Client: Which surface of the target does the binder cover?

Consultant: A mostly helical patch near the C-terminal end of a PPR-containing plant-like protein from Medicago truncatula, where hydrophobic side chains lie among charged ones. The structures and binding outcomes we discuss all come from computation, with no experimental measurements behind them.

Client: The target sequence is: MGEGPNSHGNFVLDDTLHQIAKETQLSRPLRVESPMGEGRFDDYMYFCFSYLFVMNDVDKAIALLTKFKDQGIQPSVYTYTILVKGLCRSGKLEDAQKVFEDLLVKGYNLDVYAYTVMIQGFCDKDLFDEALALLSKMEENGCIPDAKTYEIIILSLFEKDENDMAEKLLREMILRGFFKD

The starting design, a 65-residue minibinder, is: MSEEEEERQLRKALAESLIILAERMLKGEDREEIIRKIEEAYERGDLEGLRELANEIREKWRRQQ

What happens on changing the binder's glutamate 6 to aspartate?

Consultant: Predicted binding is reduced. Glu6, in the first helix, forms a salt bridge with the target's Arg171. Aspartate keeps the charge but is one carbon shorter and finds no lasting partner, while the binder's Met1 also loses contact with the target's Ile174. Shorter reach may be the cause in this design, along with aspartate's poorer fit in helices. The starting design remains the incumbent, our best so far and the basis for the next mutant.

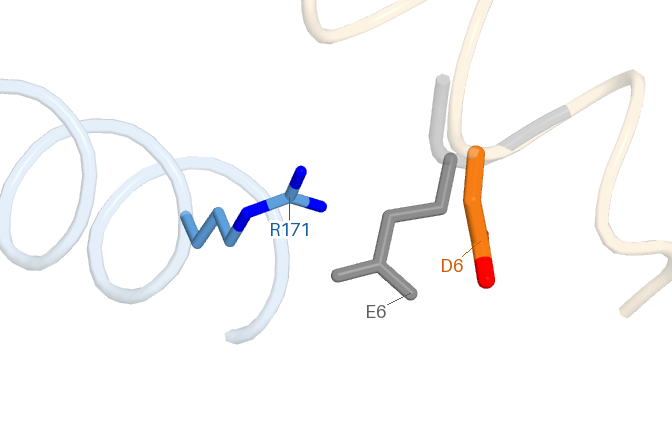
Glutamate 6 to aspartate near the target's Arg171, with the old side chain in gray, the new one in orange and target residues in blue. Here and below, any dashes link polar atoms that lie close in one sampled model; the text follows the consensus of the predictions, so the two can differ.

Client: How about leucine 14 to histidine?

Consultant: This mutant is far less likely to bind, by the model. Leu14, also in the first helix, rests against the target's Phe158 and Leu170, whereas with histidine no reliable bound arrangement emerges. A polar ring is probably a poor match for those greasy neighbors.

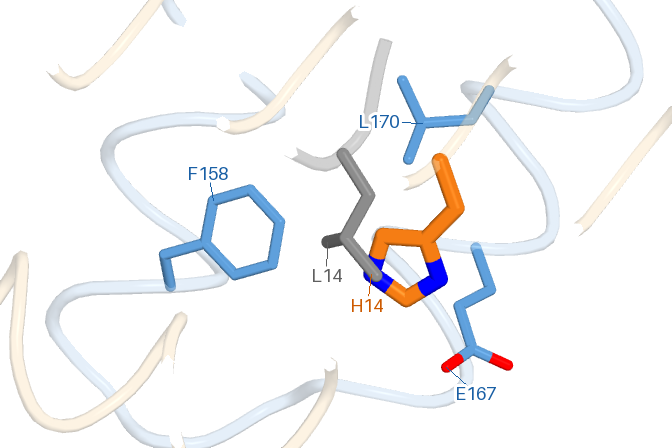
Leucine 14 to histidine, shown with the target's Phe158, Glu167 and Leu170.

Client: And methionine 25 to tyrosine?

Consultant: The modelled interaction gets weaker. Met25, further along that helix, lies against the target's Glu159. Tyrosine keeps this contact and adds a hydrogen bond, and the binder's Trp61 now touches Glu159 too. Those gains don't explain the decline, but they show that an added hydrogen bond need not mean a better design. Methionine stays.

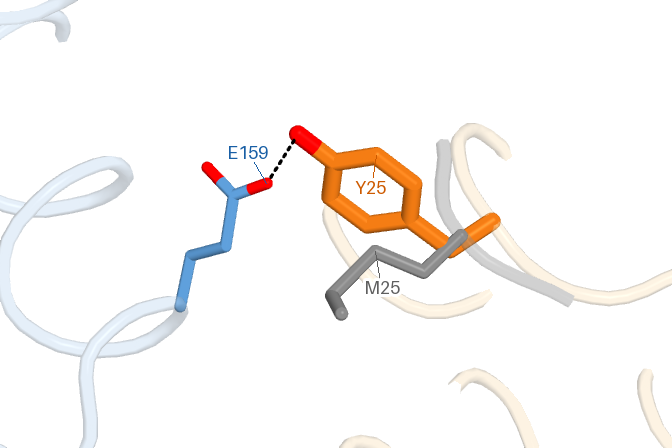
Methionine 25 to tyrosine beside the target's Glu159.

Client: What does glutamate 23 to arginine do?

Consultant: It improves predicted binding, and this mutant becomes the incumbent. Neither side chain at this first-helix position makes a persistent contact with the target, so the contacts offer no explanation. Reversing the charge might suit the acidic residues on the target or steady the binder itself, but that is conjecture.

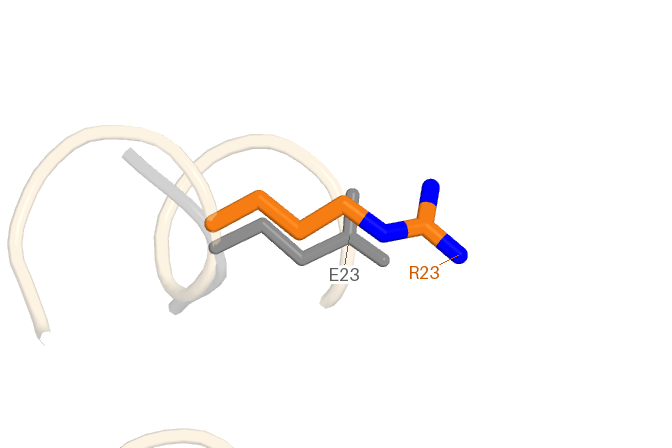
Glutamate 23 to arginine, with no target residue near enough to draw.

Client: With Arg23 in place, what about arginine 58 to tyrosine?

Consultant: Predicted binding is sharply reduced. From the binder's third helix, Arg58 lies against the target's Asp161, forms a salt bridge with it, and hydrogen-bonds to Asn163 and the backbone of Phe158. The mutant has no dependable docked structure. Tyrosine lacks both the positive charge and the multiple hydrogen-bond donors, so it presumably cannot hold that network together.

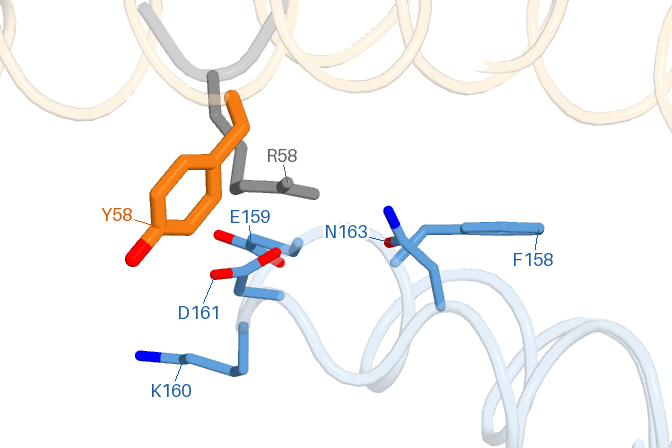
Arginine 58 to tyrosine, overlaid on the earlier design's pose, with the target's Phe158, Glu159, Lys160, Asp161 and Asn163.

Client: How does alanine 13 to lysine fare?

Consultant: The modelled interaction gets much weaker. Ala13, in the first helix, sets its methyl group against Phe179 in a target loop, and with lysine the binder's placement becomes uncertain. I infer a snug, nonpolar spot with little room for a long, charged side chain.

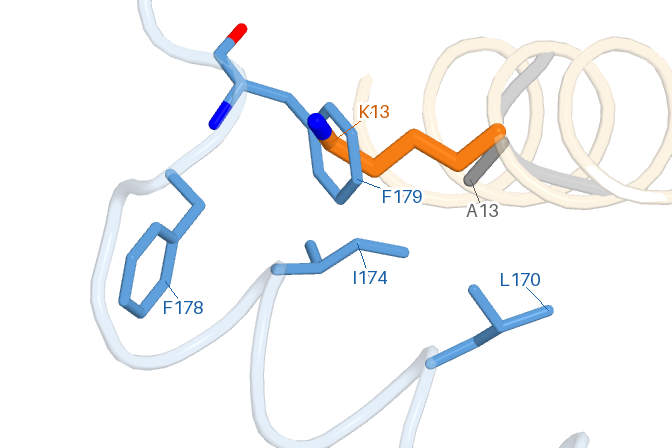
Alanine 13 to lysine, superimposed on the earlier pose, with the target's Leu170, Ile174, Phe178 and Phe179.

Client: What comes of leucine 10 to glutamate?

Consultant: By the model, binding becomes far less likely. Leu10, in the first helix, nestles against the target's Leu170, Arg171 and Ile174, while the glutamate version settles into no trustworthy complex. Although Arg171 could offer a charge partner, the likely problem is burying a carboxylate against two hydrophobic residues, with the target's acidic Glu167 nearby.

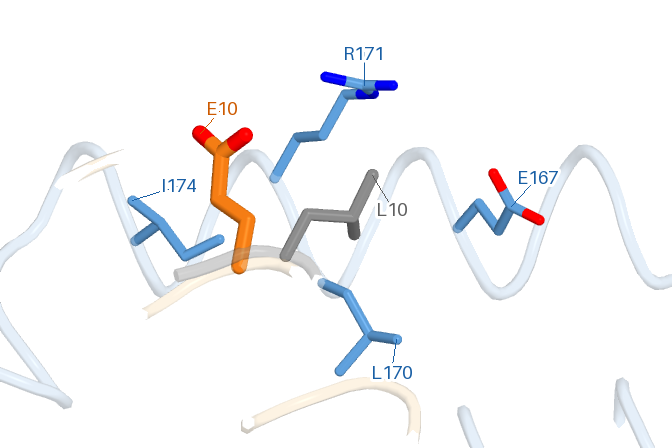
Leucine 10 to glutamate, placed on the earlier pose, with the target's Glu167, Leu170, Arg171 and Ile174.

Client: And leucine 10 to phenylalanine?

Consultant: The modelled interaction gets stronger, so the incumbent now carries both Phe10 and Arg23. Phenylalanine retains leucine's partners and also reaches the target's Glu167. Nearby, the binder's Glu6 gains contact with Leu175, its Gln9 meets Phe179, and its Arg8 forms a salt bridge with Asp181, although its Arg24 loses contact with Leu155. The larger nonpolar ring plausibly fills this site better and adjusts how the helix sits.

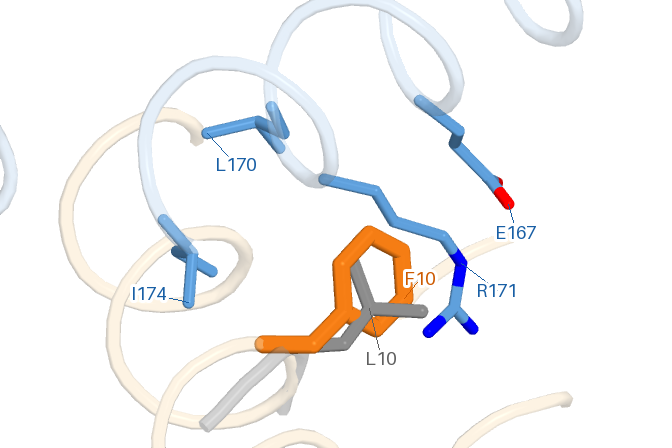
Leucine 10 to phenylalanine among the target's Glu167, Leu170, Arg171 and Ile174.

Client: What is the effect of glutamate 43 to alanine?

Consultant: Predicted binding is essentially unchanged. This position is in the binder's second helix, and neither residue engages the target in any sustained way, which fits the lack of effect. The incumbent keeps Glu43.

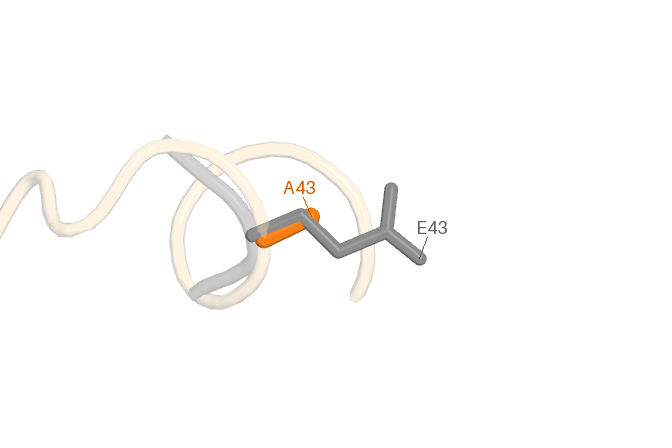
Glutamate 43 to alanine, with no target residue within drawing range.

Client: Suppose we change leucine 21 to arginine?

Consultant: That mutant is less likely to bind, by the model, and is set aside. Leu21, in the first helix, touches the target's Phe158 and Glu159. Arginine touches both as well, but forms no salt bridge with the glutamate. The binder's Ser17 gains contact with Phe158, while its Met25 comes away from Glu159, its Arg51 stops resting on Glu167, and its Asn55 loses a hydrogen bond to Asn163. Accommodating the longer, charged side chain seems to disturb the surrounding interface.

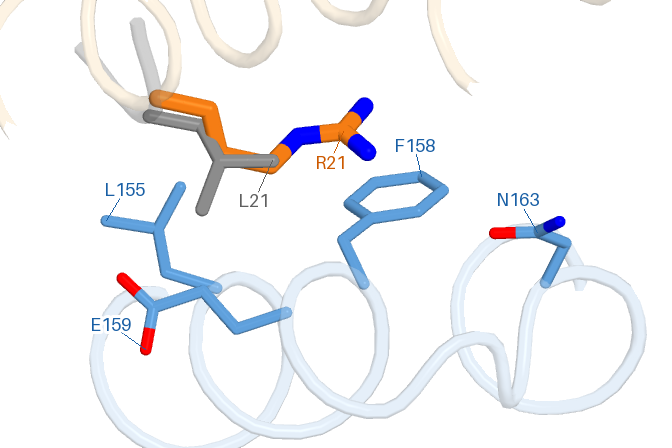
Leucine 21 to arginine, with the target's Leu155, Phe158, Glu159 and Asn163.

Client: What about alanine 13 to proline?

Consultant: There is a large reduction in predicted binding. Where alanine sits against the target's Phe179, proline leaves no convincing bound structure. Its ring may crowd the same tight spot, and because proline cannot donate a backbone hydrogen bond, it probably distorts the first helix too.

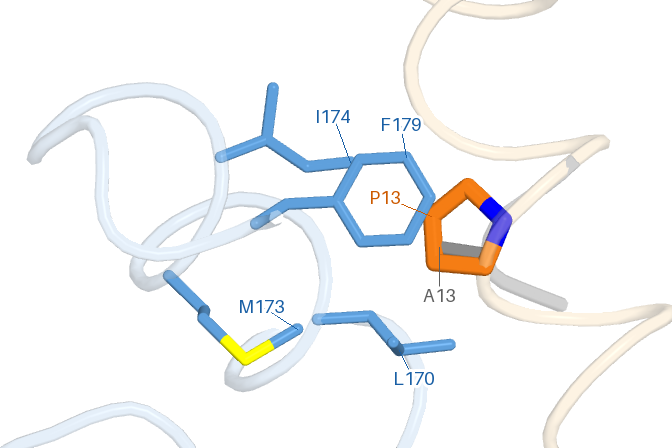
Alanine 13 to proline, overlaid on the earlier pose, with the target's Leu170, Met173, Ile174 and Phe179.

Client: And glutamate 6 to valine?

Consultant: The modelled interaction holds about level, so the incumbent stands. In this design Glu6 lies against the target's Leu175 and no longer has its original salt bridge. Valine preserves the Leu175 contact, which may be why the charge is dispensable here. The binder's Met1 loses touch with Ile174 at no evident cost.

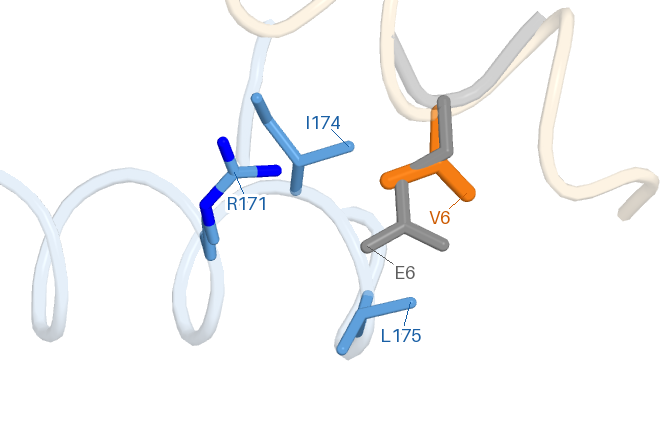
Glutamate 6 to valine near the target's Arg171, Ile174 and Leu175.

Client: How does arginine 58 to tyrosine behave now that Phe10 is present?

Consultant: Once again, the modelled interaction gets much weaker. Arg58 still ties together the target's Phe158 backbone, Asp161 and Asn163, and tyrosine again yields no reliable complex. The improvement around the binder's Phe10 apparently cannot make up for losing this polar anchor.

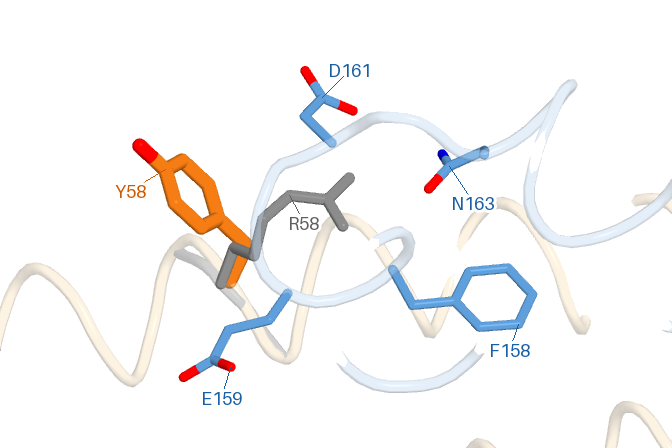
Arginine 58 to tyrosine, superimposed on the earlier pose, with the target's Phe158, Glu159, Asp161 and Asn163.

Client: What does glutamate 6 to tyrosine give?

Consultant: No real change in predicted binding, and Glu6 is retained. Glutamate touches only the target's Leu175, while tyrosine spreads across Arg171 and Ile174 as well. The wider contact brings no benefit, suggesting that this position is peripheral in the incumbent.

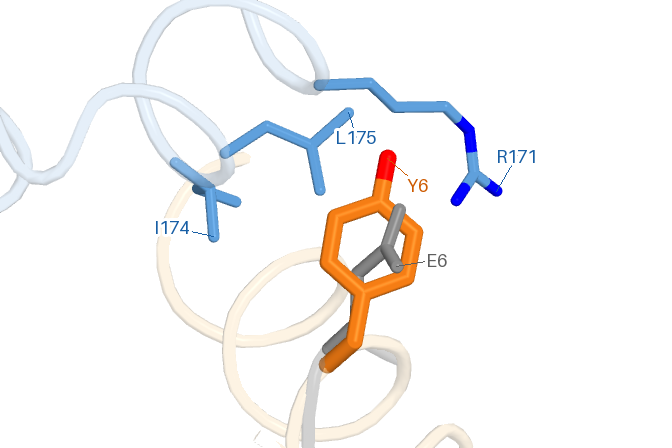
Glutamate 6 to tyrosine alongside the target's Arg171, Ile174 and Leu175.

Client: And alanine 13 to glutamate?

Consultant: It is much less likely to bind, by the model. Alanine's close contact with the target's Phe179 gives way to a complex that cannot be placed with confidence. Since lysine, proline and glutamate all fare badly, limited room is a better common explanation than the sign of the charge.

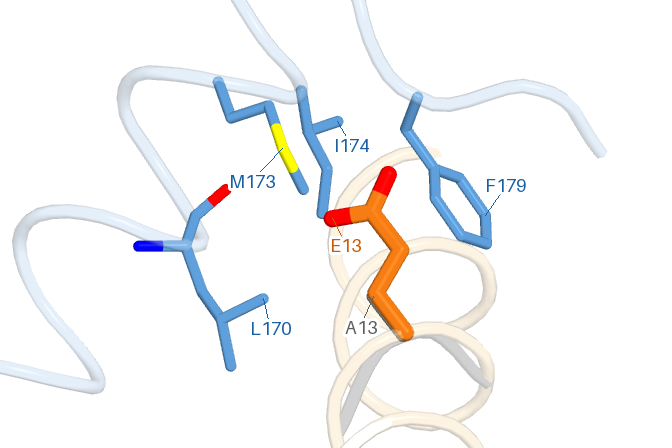
Alanine 13 to glutamate, placed on the earlier pose, with the target's Leu170, Met173, Ile174 and Phe179.

Client: Which design comes out best overall?

Consultant: The one with two substitutions, glutamate 23 to arginine and leucine 10 to phenylalanine. Its predicted binding is greatly improved over the start, and its interface is modelled with confidence. Its sequence is: MSEEEEERQFRKALAESLIILARRMLKGEDREEIIRKIEEAYERGDLEGLRELANEIREKWRRQQ

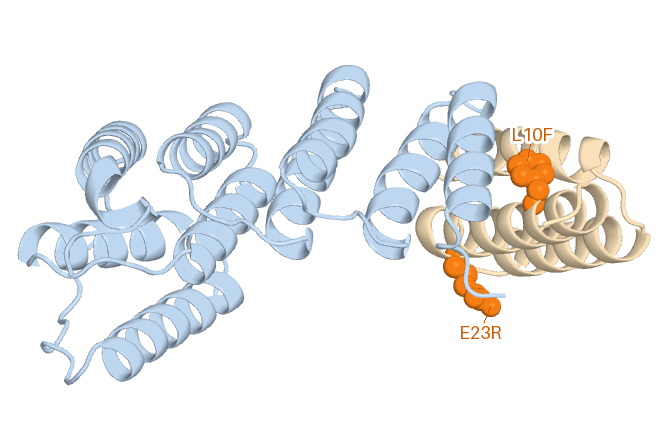
The whole final complex, with the target in pale blue, the binder in pale orange and the side chains that differ from the start as orange spheres.

Client: So what does this target want from a binder?

Consultant: The predictions favor a nonpolar face on the binder's first helix. That means phenylalanine at 10 against the target's Leu170 and Ile174, a small alanine at 13 against Phe179, and leucines at 14 and 21 against Phe158. On the third helix, they favor Arg58 for its bonds to the target's Asp161, Asn163 and Phe158 backbone. Arginine beats glutamate at binder position 23, for reasons that remain unclear.

Position 43 tolerates alanine, and position 6 accepts valine or tyrosine once Phe10 is present, though aspartate sets the starting design back. The predictions argue against charged or polar replacements at 10, 14 and 21, larger residues or proline at 13, and tyrosine at 25 or 58.